Client: The target is an HTH LytTR-type domain-containing protein from Spirosoma: MNKQTHQTDQTIKIPGIVKPISIGLITHCKGYGNYTLIYRLGEKYPIVSSWTLKLFEKQLPSFLRANKSTLINHRHIMSIERLDGRSLEFMLANDGPVMVARRRVQGIRAKLAQLQNQQESAASFARLA

The starting design is an antibody Fv: VH: EVQLVQSGAEVKKPGESLKISCKGSGYNFEDYGIGWVRQMPGKGLEWMGLIIIIVLFTEYSPSFQGQVTISADKSITTAYLQWSSLKASDTAMYYCARFDGVDKNSFHSWGQGTLVTVSS VL: DIVMTQTPLSSPVTLGQPASISCRSSQSVLFDDDDTRLSWLQQRPGQPPRLLIYEASNRASGVPDRFSGSGAGTDFTLKISRVEAEDVGVYYCMQLVQFPHTFGGGTKVEIK

This is the structural model for those sequences.
Amino acid sequence: MNKQTHQTDQTIKIPGIVKPISIGLITHCKGYGNYTLIYRLGEKYPIVSSWTLKLFEKQLPSFLRANKSTLINHRHIMSIERLDGRSLEFMLANDGPVMVARRRVQGIRAKLAQLQNQQESAASFARLA
Amino acid sequence: EVQLVQSGAEVKKPGESLKISCKGSGYNFEDYGIGWVRQMPGKGLEWMGLIIIIVLFTEYSPSFQGQVTISADKSITTAYLQWSSLKASDTAMYYCARFDGVDKNSFHSWGQGTLVTVSS
Amino acid sequence: DIVMTQTPLSSPVTLGQPASISCRSSQSVLFDDDDTRLSWLQQRPGQPPRLLIYEASNRASGVPDRFSGSGAGTDFTLKISRVEAEDVGVYYCMQLVQFPHTFGGGTKVEIK
Repeated sequence: MNKQTHQTDQTIKIPGIVKPISIGLITHCKGYGNYTLIYRLGEKYPIVSSWTLKLFEKQLPSFLRANKSTLINHRHIMSIERLDGRSLEFMLANDGPVMVARRRVQGIRAKLAQLQNQQESAASFARLA
Repeated sequence: EVQLVQSGAEVKKPGESLKISCKGSGYNFEDYGIGWVRQMPGKGLEWMGLIIIIVLFTEYSPSFQGQVTISADKSITTAYLQWSSLKASDTAMYYCARFDGVDKNSFHSWGQGTLVTVSS
Repeated sequence: DIVMTQTPLSSPVTLGQPASISCRSSQSVLFDDDDTRLSWLQQRPGQPPRLLIYEASNRASGVPDRFSGSGAGTDFTLKISRVEAEDVGVYYCMQLVQFPHTFGGGTKVEIK
């Protein structure tokens, strides 16, 4: 099983959710009170989970924690916009722009560079760096 | 400007039904929740529950579970609080407030309140 | 449910003097090991509540700098450095760390 097939074939099993969720289809997760909303490509409405965003971050190590409320699948980033030298904004196809918290910008840059060695997201981010 | 405008004061008798409203404007209604808070005459604030608008998911305080219904109509950006059978003990001020779910904007915006009076 | 206990119940204060309000929670209000979900609200007579402080110590937009919040874990304080006539009202702490969200019992600030 190679990395490309592995990612699109992988699922995550969430307590209280009968059907495993395809990780490749998850675009982003948003914290909401004590819940996390899981957004998927091609689905109008998110899934509600009792797991916290931090737990999802642990379970989805390739995802980017942009701020306290948003965890992003890097494979679904449409574009990255630099607002100034310390600000980033991610554009998603199925939601509005996501601002990266200032304290997280350097960690996000490092993680994007690491994921660039895994290839697919690098082409879409090369113009930013 | 974010605004939450509630329906007007109500005078009702025990046993009657009631549905009060909270209309949001000045923001994308689907991106936020609406919470409901009761304040009995001369008393403090009590959280009743909320609705996550995007999925119409409700979470109730145990004290209000089964006592009221929280709902919303996305097409007119309005949340509702509803009783099927009012009691005199339901006499109170009812506030709606916007809920962001995770951060600094939760309960920043409040409705003006709806006074509900239930008496024989 | 997380019980929020405020002291004092009433805080009569001389105009221009400081006021201090305490809030204790029955368990930690730290969410996900990161986010302190403690807010302070002000309710002036005849008005809806108003957010003053979020995340224990951050002033909401438009709140004067005479208001400050501090604390961690289960013990929190709201301070008004110099009480003005417009500060009369009831102050509530509120936890947002778990459902149901709960309020403290309120502290009435009034001018002597």

How does it sit?

Consultant: All structures and binding effects here are computed, not measured. Numbering is sequential along each chain; binder residues carry VH or VL, and the rest are the target's.

VH covers target Y32, G33 and Y35, and its CDR-H2 reaches a hydrophobic patch of Y45, P46 and V48. VL meets loop residues N34 and T52 and sets acidic side chains against K54, K68, R103 and R104.

Client: The first round pairs VH F99I and VH D100E in CDR-H3. The phenylalanine lies against target Y32 and G33, its backbone hydrogen-bonding to Y32, which the aspartate grazes. What is the consequence for engagement?

Consultant: Probably no change, so the start remains the running best. Isoleucine keeps only the Y32 packing, and glutamate grazes G33. New packing by VH F57 and VH E59 may offset the losses.

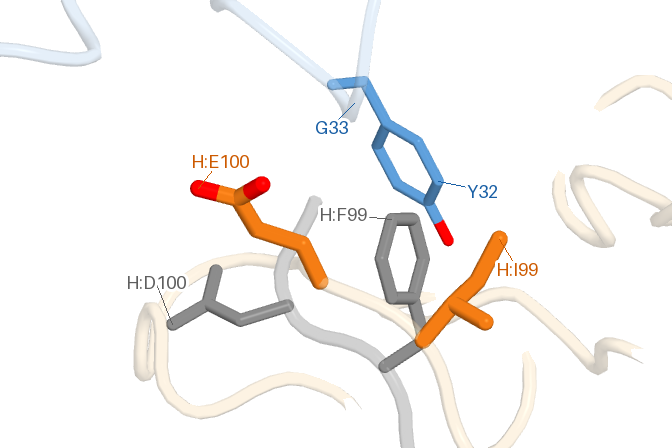
VH F99I and VH D100E beside target Y32 and G33, with old side chains gray, new ones orange and target residues blue. The close-ups each come from a single predicted structure, whose polar contacts are dashed; the text goes by what most predictions agree on, which may be fewer bonds.

Client: Which way does affinity move with VH F99M plus VL V97A? That CDR-L3 valine bonds to target N34 through its backbone.

Consultant: Upward, by prediction, and both substitutions carry forward. Methionine keeps the bond and packing at Y32, and alanine keeps the N34 bond. CDR-H2 packs more widely, although VL D34 loses its salt bridges to R103 and R104. The interface may settle better around the slimmer side chains, but neither can be credited alone.

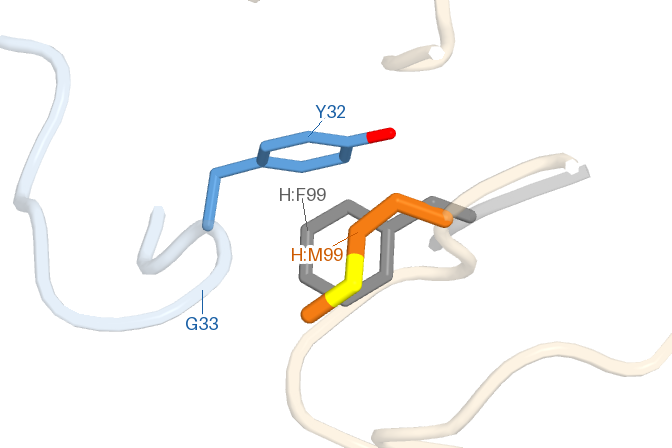
VH F99M beside target Y32 and G33.

Client: VH Y32, in CDR-H1, only brushes the target's own Y32. Does VH Y32R reduce the hold?

Consultant: No, the predicted hold is unaffected, and the running best stands. Arginine makes equally slight contact, suggesting a peripheral position.

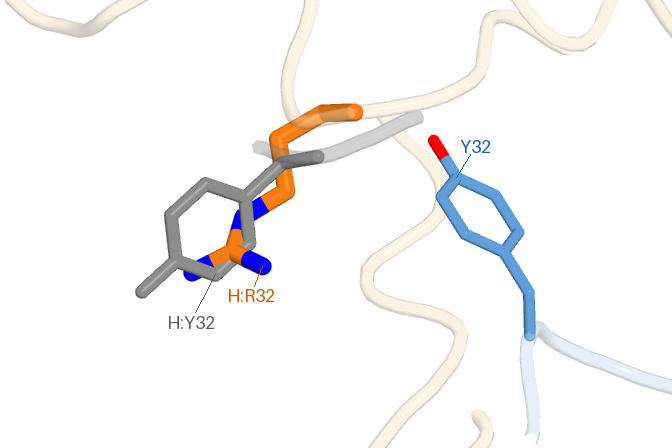
VH Y32R near target Y32.

Client: VH F57, in CDR-H2, rests on target Y35 and V48, while VH M99 engages Y32. True or false: VH F57Y with VH M99F binds less tightly than the running best.

Consultant: True in the prediction, so both are dropped. Tyrosine packs as before without adding a hydrogen bond. Phenylalanine touches Y32 and G33 but lacks the backbone bond, while VH's partner chain gains one, from VL H101 to N34. Either substitution could be responsible.

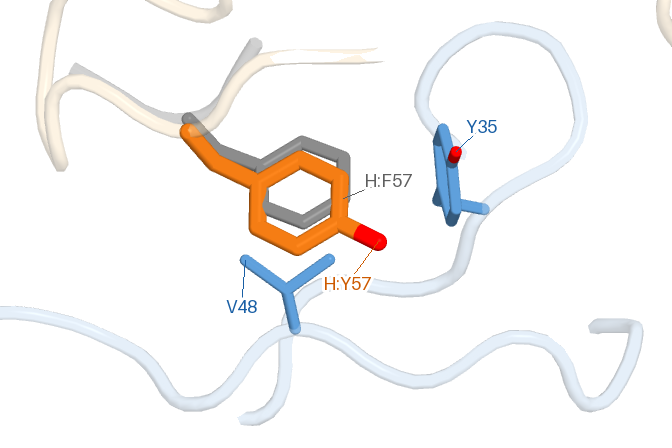
VH F57Y beside target Y35 and V48.

Client: Does VH Y32W, at that glancing contact with target Y32, make the binder less effective?

Consultant: No, it is modelled as equally effective, and tyrosine stays. The larger ring still hardly reaches the target, which probably explains the indifference.

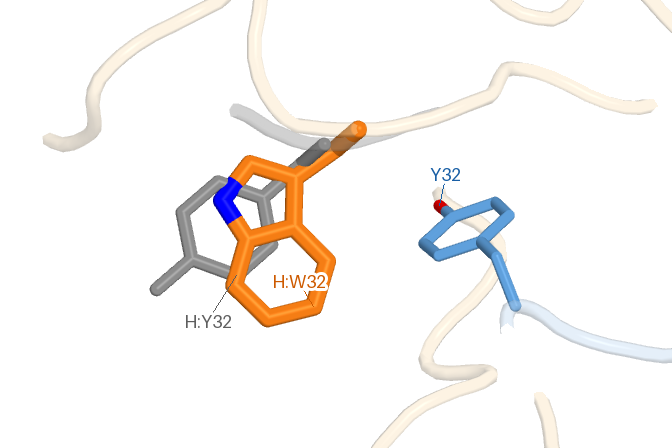
VH Y32W near target Y32.

Client: VH E59, in CDR-H2, hydrogen-bonds to target Y35. Should VH E59W be avoided?

Consultant: Yes, predicted binding drops. Tryptophan only skims Y35, VH V55 loses Y45, and VH M99 loses its bond to Y32. A carboxylate can accept a hydrogen bond from a tyrosine hydroxyl, and bulk is apparently no replacement.

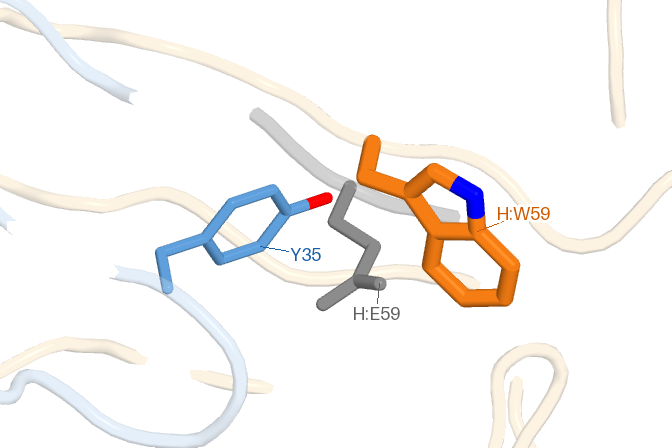
VH E59W beside target Y35.

Client: What does VH F57H do to engagement, replacing the ring against target Y35 and V48?

Consultant: It probably strengthens it, and this becomes the running best. Histidine keeps both packing contacts and adds a hydrogen bond to Y35, though VH V55 loses Y45. A compact polar ring seems to suit a tyrosine, which offers both a flat face and a hydroxyl.

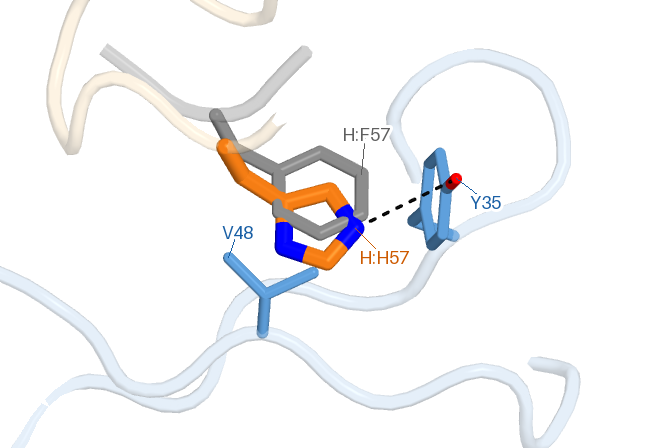
VH F57H beside target Y35 and V48.

Client: VH D31, in CDR-H1, grazes target Y32, and VH H57 now bonds to Y35. Where does affinity go with VH D31F plus VH H57L?

Consultant: Downward, as computed, so neither is kept. Phenylalanine remains marginal, while leucine packs against Y35 and V48 without the hydrogen bond. The salt bridge from VL D33 to K54 also goes. Those polar losses are plausible causes, but the substitutions are not separated.

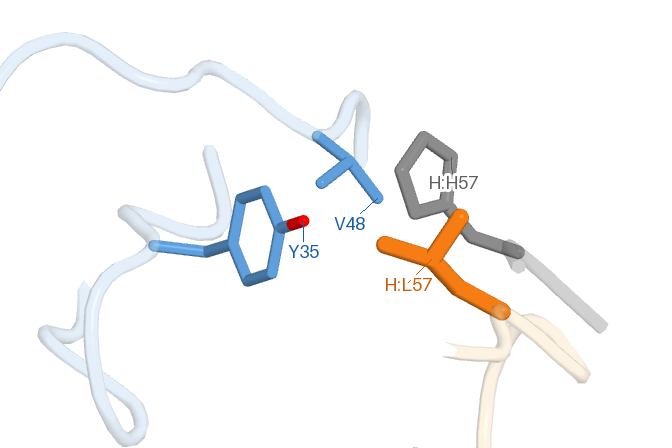
VH H57L beside target Y35 and V48.

Client: VH H108, in CDR-H3, has no lasting contact with the target. Does VH H108D loosen the hold?

Consultant: No, the predicted hold becomes firmer, and the substitution joins the running best. Aspartate makes no lasting contact either. Elsewhere, the VH D31 backbone bonds to Y32, VH V55 regains Y45, and VL H101 bonds to N34. An indirect effect on loop shape is possible, though the contacts do not show how.

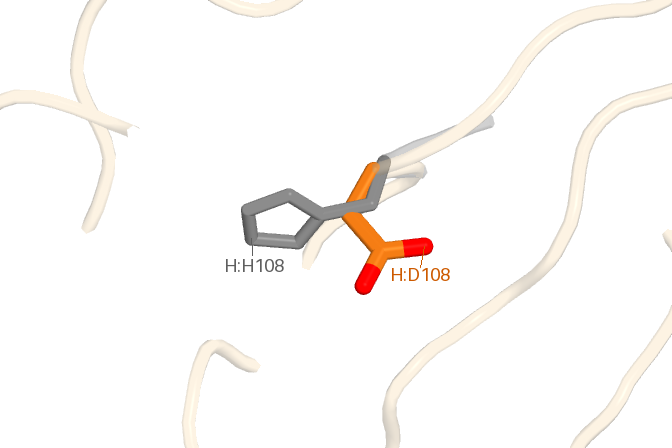
VH H108D, with no target residue close enough to draw.

Client: VH V55, in CDR-H2, nestles against target Y45, P46 and V48. True or false: VH V55W binds less tightly than the running best.

Consultant: True, it is predicted to bind far less tightly, so valine stays. Tryptophan touches the same residues, but VH H57 loses V48, and a new salt bridge from VL D34 to R65 does not compensate. The large ring probably crowds this patch.

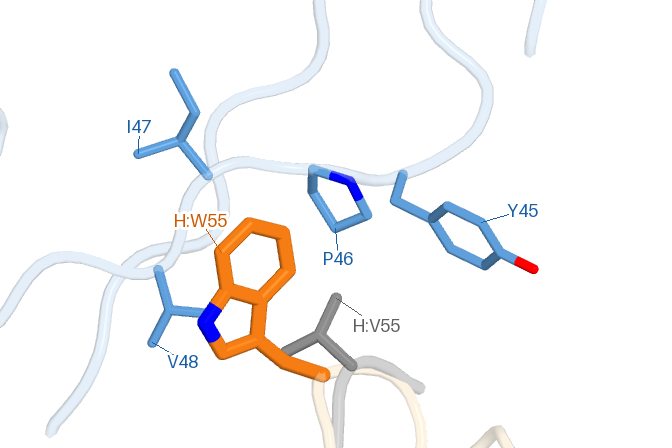
VH V55W beside target Y45, P46, I47 and V48.

Client: VH V102, in CDR-H3, now leans on target Y32. Does VH V102H make binding less effective?

Consultant: No, it is expected to be equally effective, and valine is retained. Histidine also leans on Y32, so either shape seems to serve.

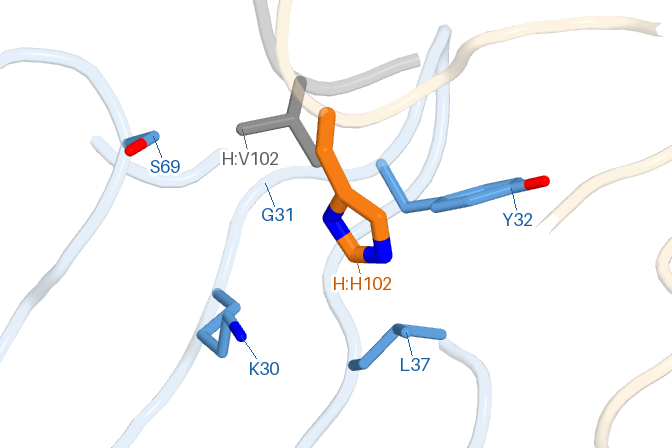
VH V102H with target K30, G31, Y32, L37 and S69.

Client: VH I54, in CDR-H2, lies against target Y45 and P46. Should VH I54L be avoided?

Consultant: Not necessarily; it is neutral in the prediction and is not carried forward. Leucine covers the same residues, as suits a similarly sized hydrophobic side chain. VH D31 loses its bond to Y32 at no evident cost.

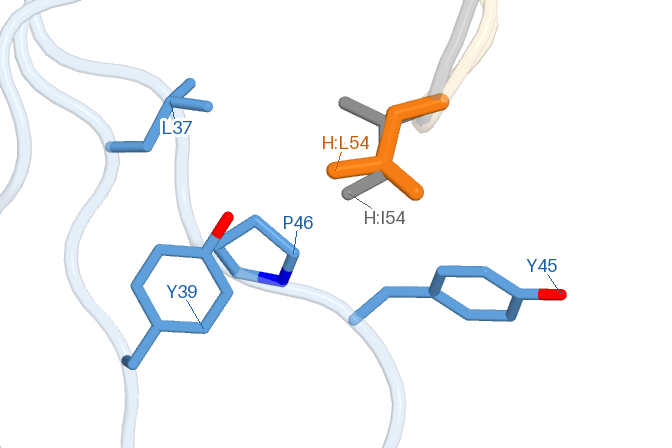
VH I54L with target L37, Y39, Y45 and P46.

Client: VL F31, in CDR-L1, covers target N34 and T52, and VL E55, in CDR-L2, forms a salt bridge with K68. What follows for engagement from VL F31R plus VL E55A?

Consultant: Probably weaker engagement, so the running best stands. Arginine keeps the packing and bonds to the N34 backbone, and nearby VL aspartates gain contacts, but alanine leaves K68. Losing that charge pair may outweigh the gains, although the arginine could also contribute.

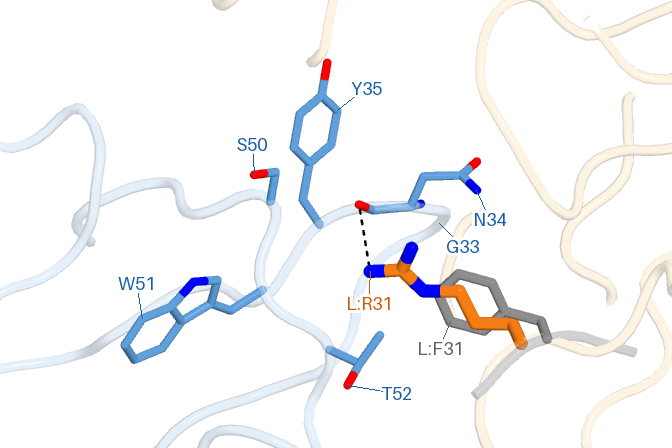
VL F31R with target G33, N34, Y35, S50, W51 and T52.

Client: VH I52, in CDR-H2, touches both target Y32 and Y35. Which direction does affinity take with VH I52P?

Consultant: Downward in the model, so isoleucine stays. Proline touches both tyrosines and the VH Y32 backbone gains a bond to target Y32, but VH V55 loses Y45. Proline's constrained backbone may distort the loop.

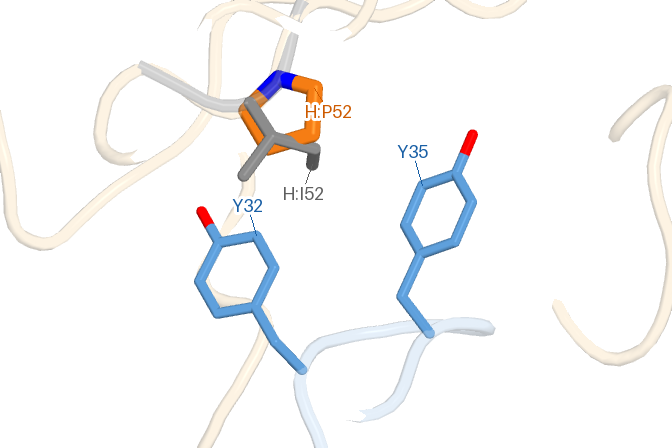
VH I52P beside target Y32 and Y35.

Client: Does VH H57M reduce the hold? The histidine bonds to target Y35 and packs against it and V48.

Consultant: Yes, the computed hold is reduced, and histidine remains. Methionine keeps the packing without the bond, while VH D31 loses its bond to Y32 and VH V55 loses Y45. This single substitution supports the inference that packing alone is second best here.

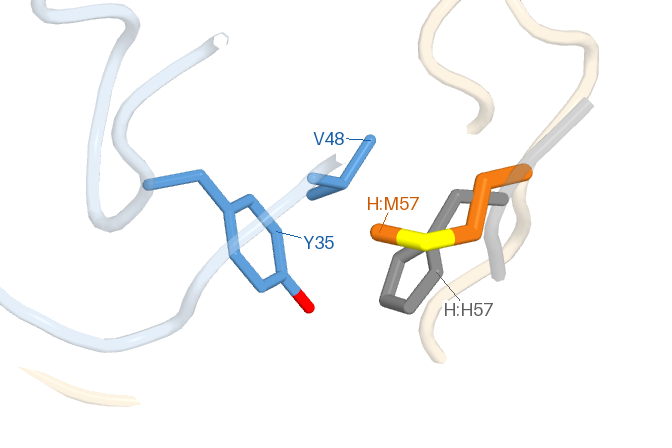
VH H57M beside target Y35 and V48.

Client: VH E30, in CDR-H1, skims target Y45. VL D32, in CDR-L1, packs against T52 and K54, bonding to T52 and the K54 backbone. Should VH E30L with VL D32W be avoided?

Consultant: Yes, binding is predicted to drop, and neither is kept. Leucine has no lasting contact. Tryptophan rests on T52 and bonds to K54 through its own backbone, but the T52 bond is gone. Elsewhere, VH D103 gains a backbone bond to K68, while contacts with Y32, Y45 and N34 are lost. A small carboxylate probably suits this helix start better, though the pairing leaves the cause open.

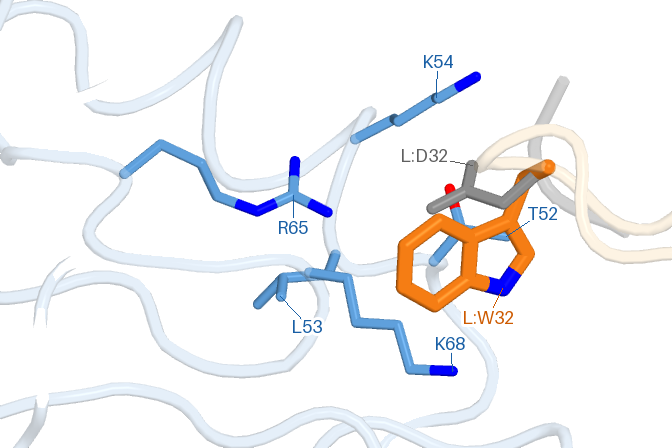
VL D32W with target T52, L53, K54, R65 and K68.

Client: Which design ranks highest overall?

Consultant: The one carrying VH F57H, VH F99M, VH H108D and VL V97A: VH: EVQLVQSGAEVKKPGESLKISCKGSGYNFEDYGIGWVRQMPGKGLEWMGLIIIIVLHTEYSPSFQGQVTISADKSITTAYLQWSSLKASDTAMYYCARMDGVDKNSFDSWGQGTLVTVSS VL: DIVMTQTPLSSPVTLGQPASISCRSSQSVLFDDDDTRLSWLQQRPGQPPRLLIYEASNRASGVPDRFSGSGAGTDFTLKISRVEAEDVGVYYCMQLAQFPHTFGGGTKVEIK

It is predicted to bind far better than the start, with moderate confidence in the modelled interface.

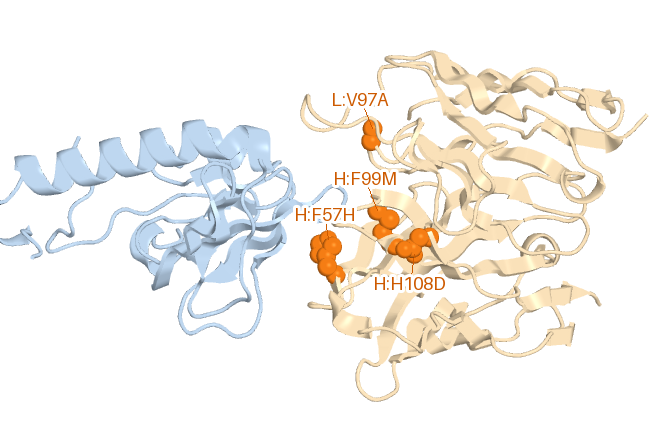
The final complex, with the target pale blue, the binder pale orange and side chains that differ from the start as orange spheres.

Client: What does this target want from a binder?

Consultant: The predictions favor hydrogen-bonding partners for target Y35, namely VH H57 and VH E59, flanked by modest aliphatic side chains: VH I52, isoleucine or leucine at VH 54, and VH V55 on the Y45, P46 and V48 patch. Target Y32, G33 and N34 are held largely by hydrogen bonds involving backbone. There the predictions favor VH M99 and VL A97 as a pair, with VH D108 apparently helping indirectly. They also favor keeping VL F31 over N34 and T52, and acidic VL D32 and VL E55 toward T52, K54 and K68, though that evidence comes from paired substitutions.

VH 32 and VH 102 tolerate the replacements tried without benefit. The predictions disfavor proline at VH 52, losing the hydrogen bonds to Y35 and, most strongly, the bulk of tryptophan at VH 55.